Mutating a nanobody against D-alanine–poly(phosphoribitol) ligase subunit 2

The target was subunit 2 of D-alanine–poly(phosphoribitol) ligase, a small, acidic protein from a Clostridiaceae bacterium. Its binding site combined helices and loops, with glutamates and aspartates set among hydrophobic side chains. All structures and binding effects described here were computed, and none was measured.

Target sequence: MYQLSEEQKNTLDELILEICEEEEVINNPDLDWFELDYMDSLSFVELIVDLSDAFDIVITPTEFEREEVSTLRKVEAIVCEKLAEKA

Starting nanobody sequence: QVQLVESGGGLVQAGGSLRLSCAASGYIRGIRTMGWFRQAPGKEREGVAAMRPVIGKTLYADSVKGRFTISRDKGKNTVYLQMDSLKPEDTATYYCAAERRFRKRPPEIQWGQGTQVTVSS

Residues are numbered sequentially along each chain, not by an antibody scheme. The target's helices contributed T11, E14, L15, E18, I19, C20, E46, D50, D53 and A54 to the site, and its loops added E21, E22, D37 and Y38. In the starting model, the nanobody's CDR1 and CDR2 lay mainly against the helices, while CDR3 reached the loops. Each variant carried one new mutation and was compared with the best design so far, initially the starting nanobody.

The first mutation, K104→H in CDR3, was predicted to diminish binding. The lysine had formed a salt bridge with target D37, whereas the histidine variant could not be placed reliably on the target. Histidine is shorter and mostly uncharged, but the contacts did not show whether the trouble lay in removing lysine or in adding the ring.

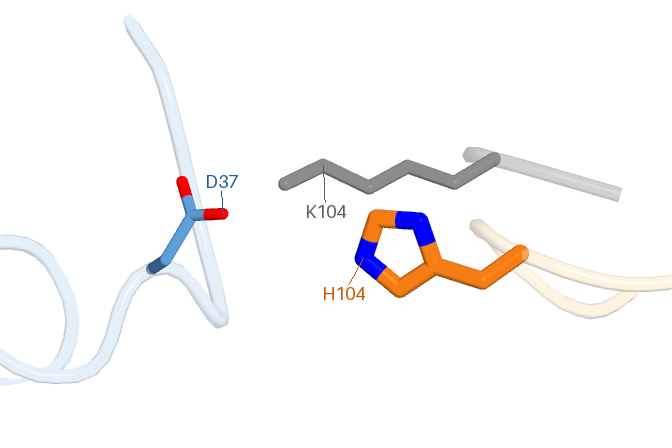
K104→H near target D37, with the old side chain gray, the new one orange and target residues blue. In every panel, a dashed line is a polar contact in that particular model; the description keeps to bonds found in a majority of the models.

F102→L, also in CDR3, was predicted to be neutral. Phenylalanine had packed against target E21, which the smaller leucine only grazed. Meanwhile, binder R103 traded contacts with target D37, Y38 and M39 for polar ones with C20 and E21, a rearrangement that may have offset the reduced packing.

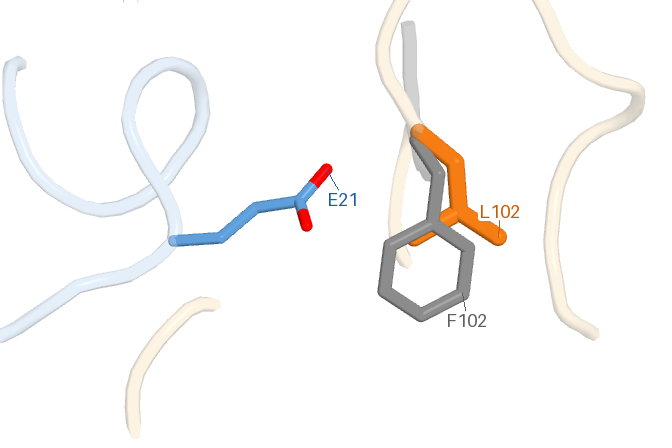
F102→L beside target E21.

With R103→Q, computed binding stayed about the same. This CDR3 arginine had made salt bridges with target D37 and D40, hydrogen bonded to the backbone of D37 and Y38, and packed against Y38, M39 and S43. Glutamine kept the backbone hydrogen bond to E21 and formed hydrogen bonds with S43 and the I19 backbone. Despite its many contacts, the arginine appeared replaceable.

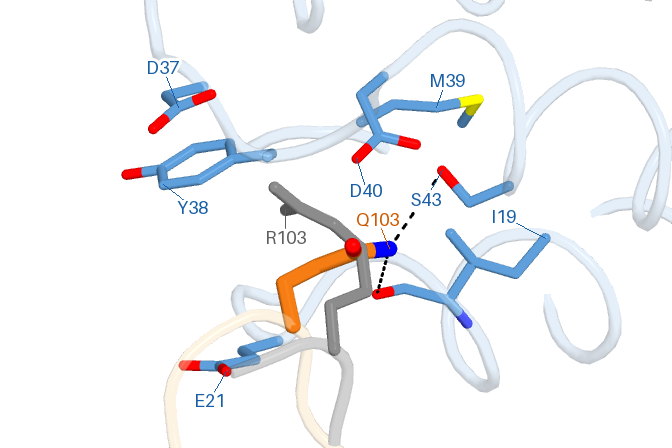
R103→Q among target I19, E21, D37, Y38, M39, D40 and S43.

I55→R in CDR2 was predicted to be strongly deleterious. Isoleucine had rested against target L15, and with arginine no dependable binding arrangement emerged. A positive charge might seem suited to an acidic protein, but this spot probably called for a compact, nonpolar partner for the leucine.

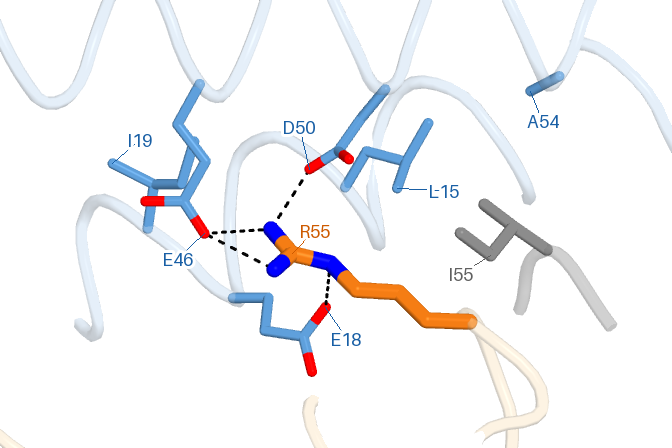
I55→R with target L15, E18, I19, E46, D50 and A54.

Computed binding fell steeply with R52→I, another CDR2 mutation. The arginine had linked target E18 and D50 through salt bridges. Isoleucine is short and cannot pair with a carboxylate, which may explain why the model no longer settled on a clear complex.

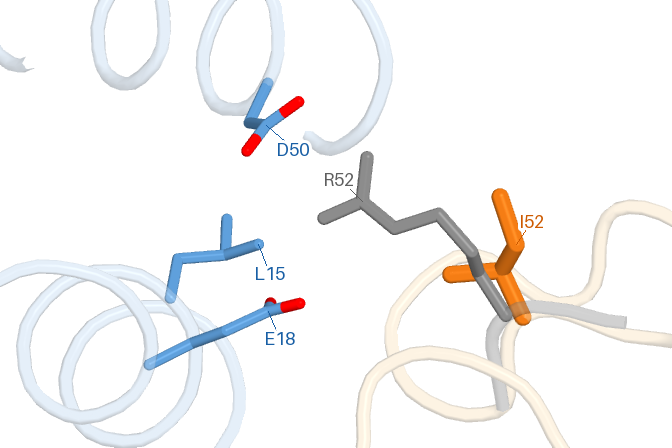
R52→I near target L15, E18 and D50.

R52→W was also computed to be highly unfavorable, and the nanobody's placement became uncertain. Tryptophan offered bulk and a hydrogen bond donor, but no positive charge for target E18 and D50. Filling the space was apparently not enough.

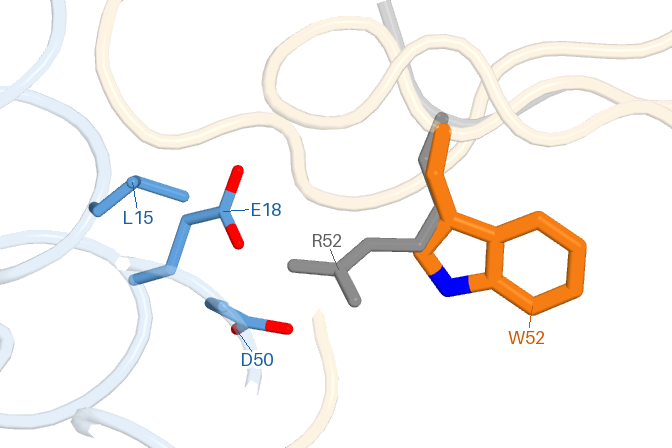
R52→W near target L15, E18 and D50, with the variant overlaid on the earlier design's pose.

In CDR3, R103→I left predicted binding essentially unchanged. Isoleucine gave up the arginine's salt bridges and hydrogen bonds and packed against target I19, Y38, M39 and S43, while binder K104 gained packing with D37. This patch seemed able to accept hydrophobic contact in place of polar bonds. The arginine was retained.

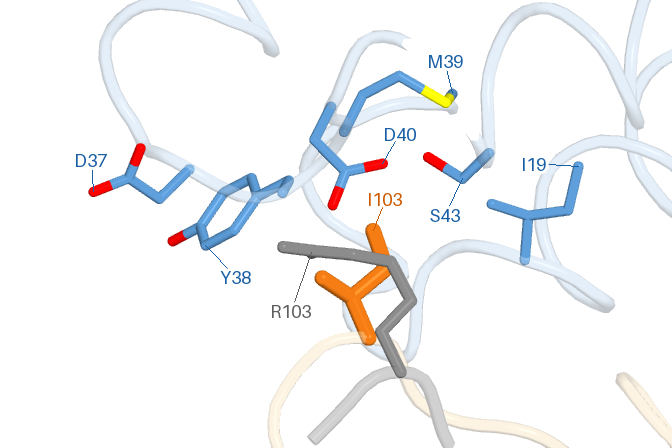
R103→I among target I19, D37, Y38, M39, D40 and S43.

R52→Y was predicted to diminish binding greatly, and it yielded no trustworthy model of the complex. A tyrosine hydroxyl can donate a hydrogen bond to a carboxylate, but on a rigid, neutral ring it was probably a poor substitute for arginine's salt bridges with target E18 and D50.

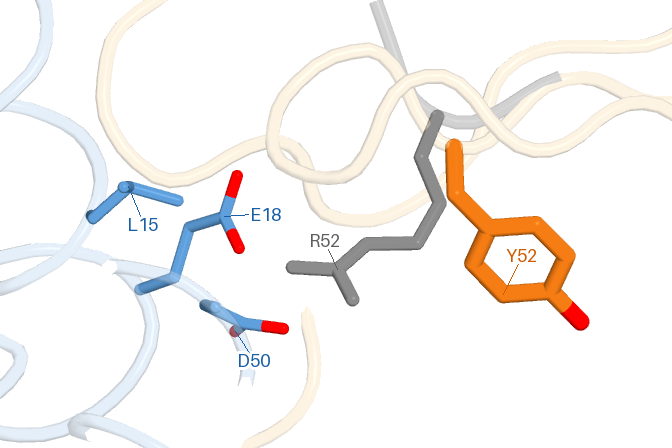
R52→Y superimposed on the earlier design's pose, with target L15, E18 and D50.

The CDR1 mutation R32→K was computed to have little effect on binding. Arginine had packed against target E18 and formed salt bridges with E18 and E46. Lysine kept only the bridge to E46, suggesting that the contact with E18 was dispensable at this position. With no gain predicted, R32 stayed.

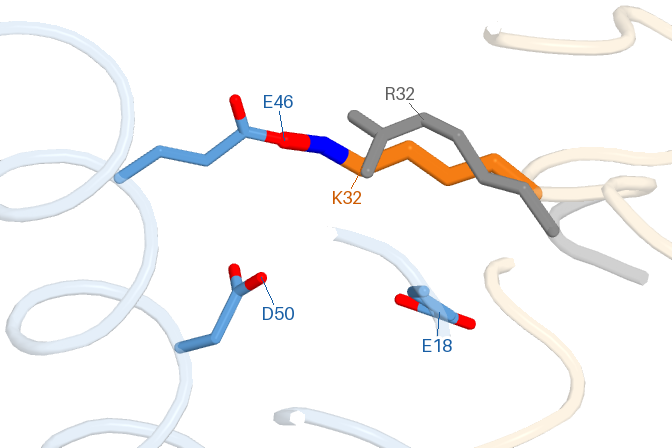
R32→K with target E18, E46 and D50.

V54→R in CDR2 sent computed binding sharply down. Valine had nestled against target T11, E14 and L15, whereas the arginine variant had no well-defined position on the target. Even with glutamates nearby, a long, charged side chain probably fitted poorly where a small hydrocarbon had lain close to the helix.

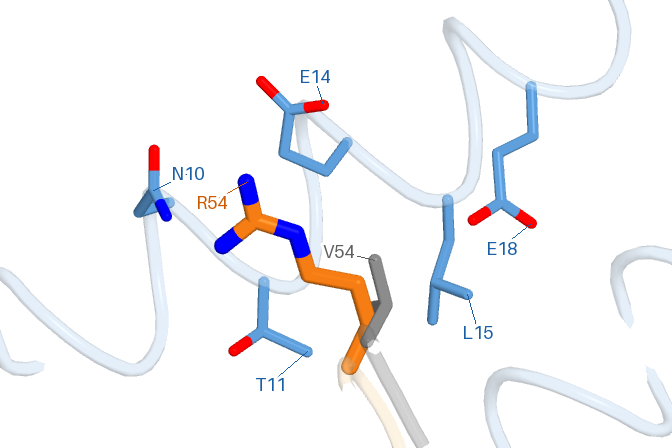
V54→R beside target N10, T11, E14, L15 and E18.

R52→N was predicted to be severely deleterious, leaving the binding geometry unresolved. Asparagine is polar, but it likely had neither the reach nor the charge to join target E18 and D50 as arginine had.

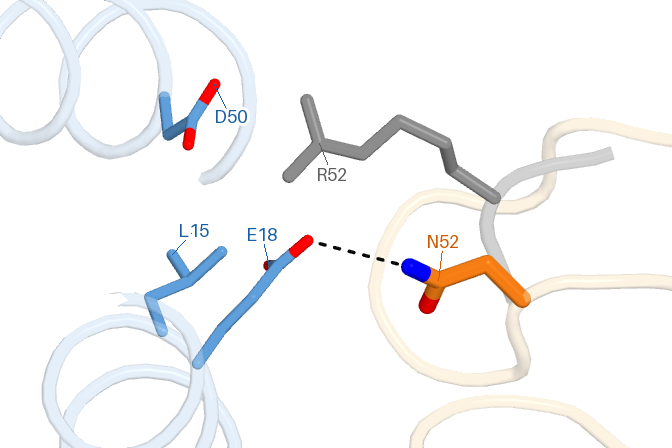
R52→N near target L15, E18 and D50.

For I55→W, computed binding dropped a long way. Isoleucine's packing against target L15 gave way to a complex that could not be modelled with confidence. Since tryptophan is largely hydrophobic too, the result suggested that size and shape mattered here along with polarity.

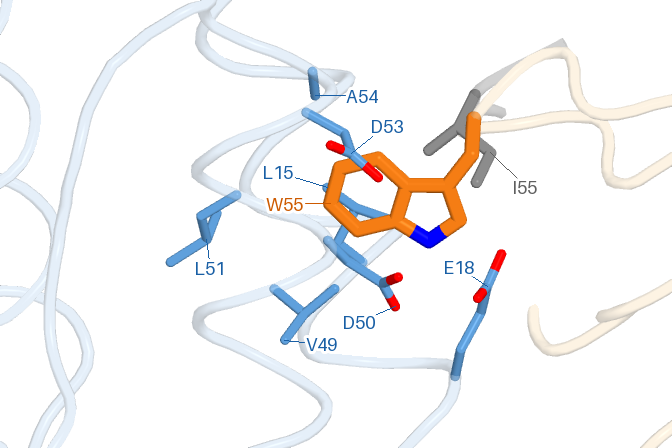
I55→W laid onto the earlier design's pose, with target L15, E18, V49, D50, L51, D53 and A54.

P53→L in CDR2 was predicted to boost binding, and this variant became the best design so far. Neither proline nor leucine made lasting contact with the target, so the changes appeared elsewhere. Binder K74, in the framework, gained a salt bridge with target E7, and R103 gained one with E21 along with a hydrogen bond to the C20 backbone. Binder Y27, R29 and F102 lost contacts with target E23, E14 and E21, respectively. Removing proline's backbone constraint may have let CDR2 settle differently, although the contacts did not establish the cause.

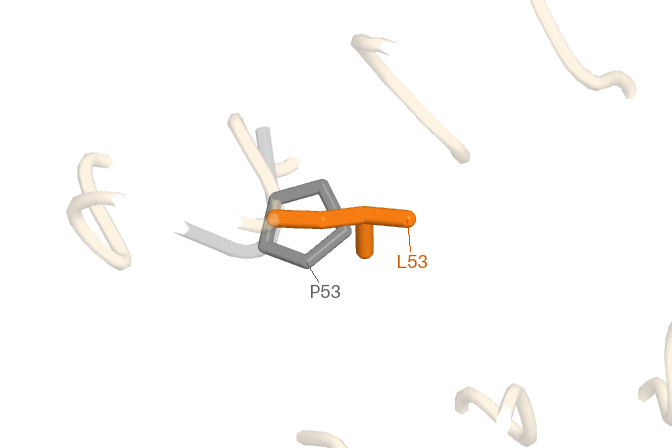
P53→L, with no target residue close enough to be drawn.

With L53 in place, K104→G was predicted to be beneficial and was also carried forward. The salt bridge to target D37 disappeared, and glycine made no persistent contact of its own. Elsewhere, binder R32 gained a hydrogen bond to the backbone of target E18, and I55 gained packing against D50 and D53. Glycine's flexibility may have helped the nanobody seat itself. The lysine's salt bridge was evidently not essential in this design, so its loss alone was a doubtful explanation for the earlier histidine result.

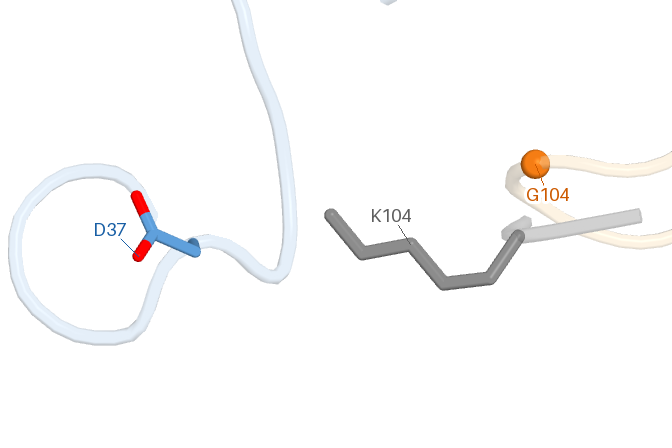
K104→G near target D37.

I55→H was computed to be very unfavorable. In the best design so far, isoleucine touched target L15, D50, D53 and A54, but histidine reached only A54. Nearby, binder K57 exchanged its salt bridge with target D53 for a hydrogen bond to that residue's backbone. Like arginine and tryptophan, the polar ring seemed unable to reproduce the fit of a branched aliphatic side chain.

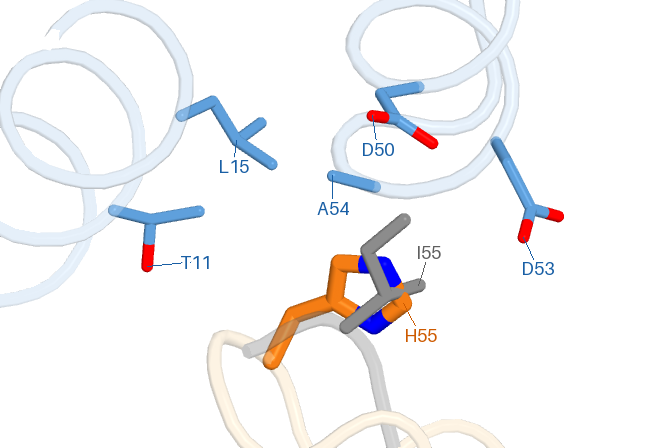
I55→H among target T11, L15, D50, D53 and A54.

R52→Q brought a large fall in computed binding, with no convincing docked arrangement. Glutamine reaches farther than asparagine, yet its neutral amide presumably still could not replace the salt bridges to target E18 and D50.

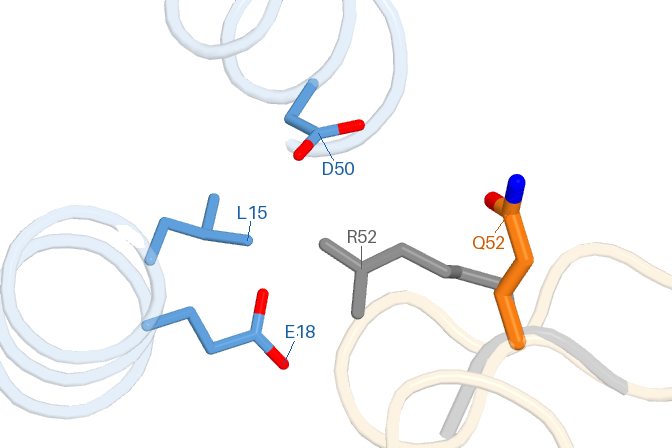
R52→Q near target L15, E18 and D50, shown on the earlier design's pose.

R52→K was predicted to diminish binding markedly. Lysine kept the salt bridge with target D50 but lost the one with E18. Binder V54 gained packing against E18, while I55 lost its packing against D50 and D53. Positive charge alone was therefore insufficient. Taken together, the mutations at this position suggested a need for arginine's long reach and broad guanidinium group, which could engage E18 and D50 at once.

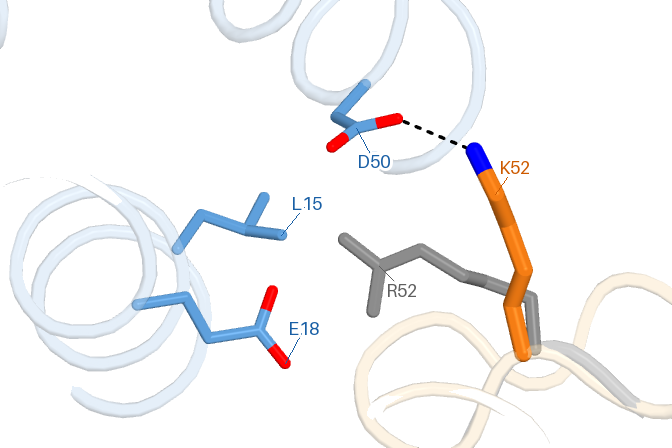
R52→K with target L15, E18 and D50.

Computed binding went up with V54→I, which was adopted into the best design so far. Valine had packed against target E14 and L15, and isoleucine, one carbon larger, extended that contact to E18. Binder R32 swapped its hydrogen bond to the E18 backbone for a salt bridge, and K57 gained packing against target D53, while I55 lost contact with D50 and D53. The added carbon probably filled space along the helix while preserving the branched shape.

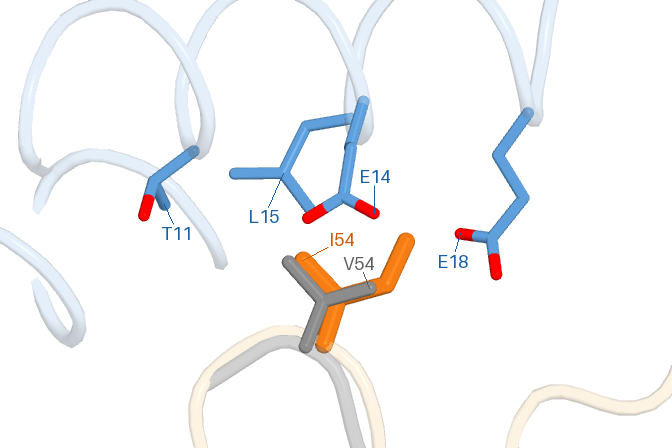
V54→I beside target T11, E14, L15 and E18.

I54→F was predicted to be strongly deleterious. Phenylalanine packed against target T11, E14 and L15 but no longer E18, and the nanobody shifted on the target. Binder Y27 gained a hydrogen bond with target E23, and R29 gained salt bridges with D13 and E14. However, the R32–E46 and R52–D50 salt bridges and the I55–L15 packing between binder and target were lost. The ring was probably too bulky, displacing its neighbors from more valuable contacts.

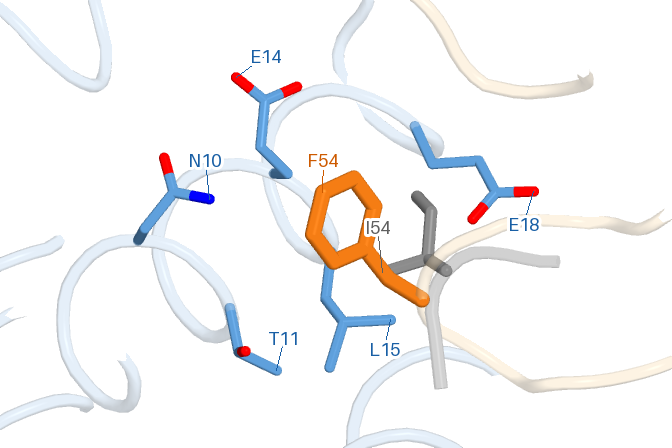
I54→F beside target N10, T11, E14, L15 and E18.

The best design overall combined P53→L, K104→G and V54→I. It was predicted to bind far better than the starting nanobody, and its interface was modelled with confidence.

Final nanobody sequence: QVQLVESGGGLVQAGGSLRLSCAASGYIRGIRTMGWFRQAPGKEREGVAAMRLIIGKTLYADSVKGRFTISRDKGKNTVYLQMDSLKPEDTATYYCAAERRFRGRPPEIQWGQGTQVTVSS

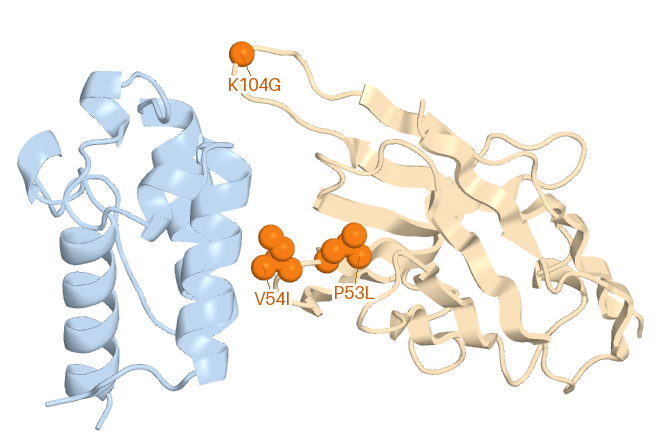
The whole final complex, with the target pale blue, the binder pale orange and side chains that differ from the start shown as orange spheres.

For this target, the predictions favored an interface built around CDR2. Binder position 52 needed arginine to bridge target E18 and D50, and every replacement tried, even lysine, greatly reduced computed binding. Positions 54 and 55 favored branched aliphatic side chains, with I54 against target E14, L15 and E18, and I55 against L15 and A54. Around this core, binder R32 paired with target E18 and E46, although lysine served about as well in the starting design. Binder K57 and R101 formed salt bridges with target D53 and E46, respectively, but were not tested by mutation.

CDR3 positions 102 and 103, which met target C20, E21 and Y38, were more tolerant, accepting leucine at 102 and glutamine or isoleucine at 103. Leucine at 53 and glycine at 104 were favored without steadily touching the target. The predictions argued against histidine at 104, against replacing R52, and against aromatic rings or arginine at 54 and 55. Acidic as the target was, they favored positive charge where it could reach the carboxylates in the right geometry, and compact hydrophobic side chains around L15.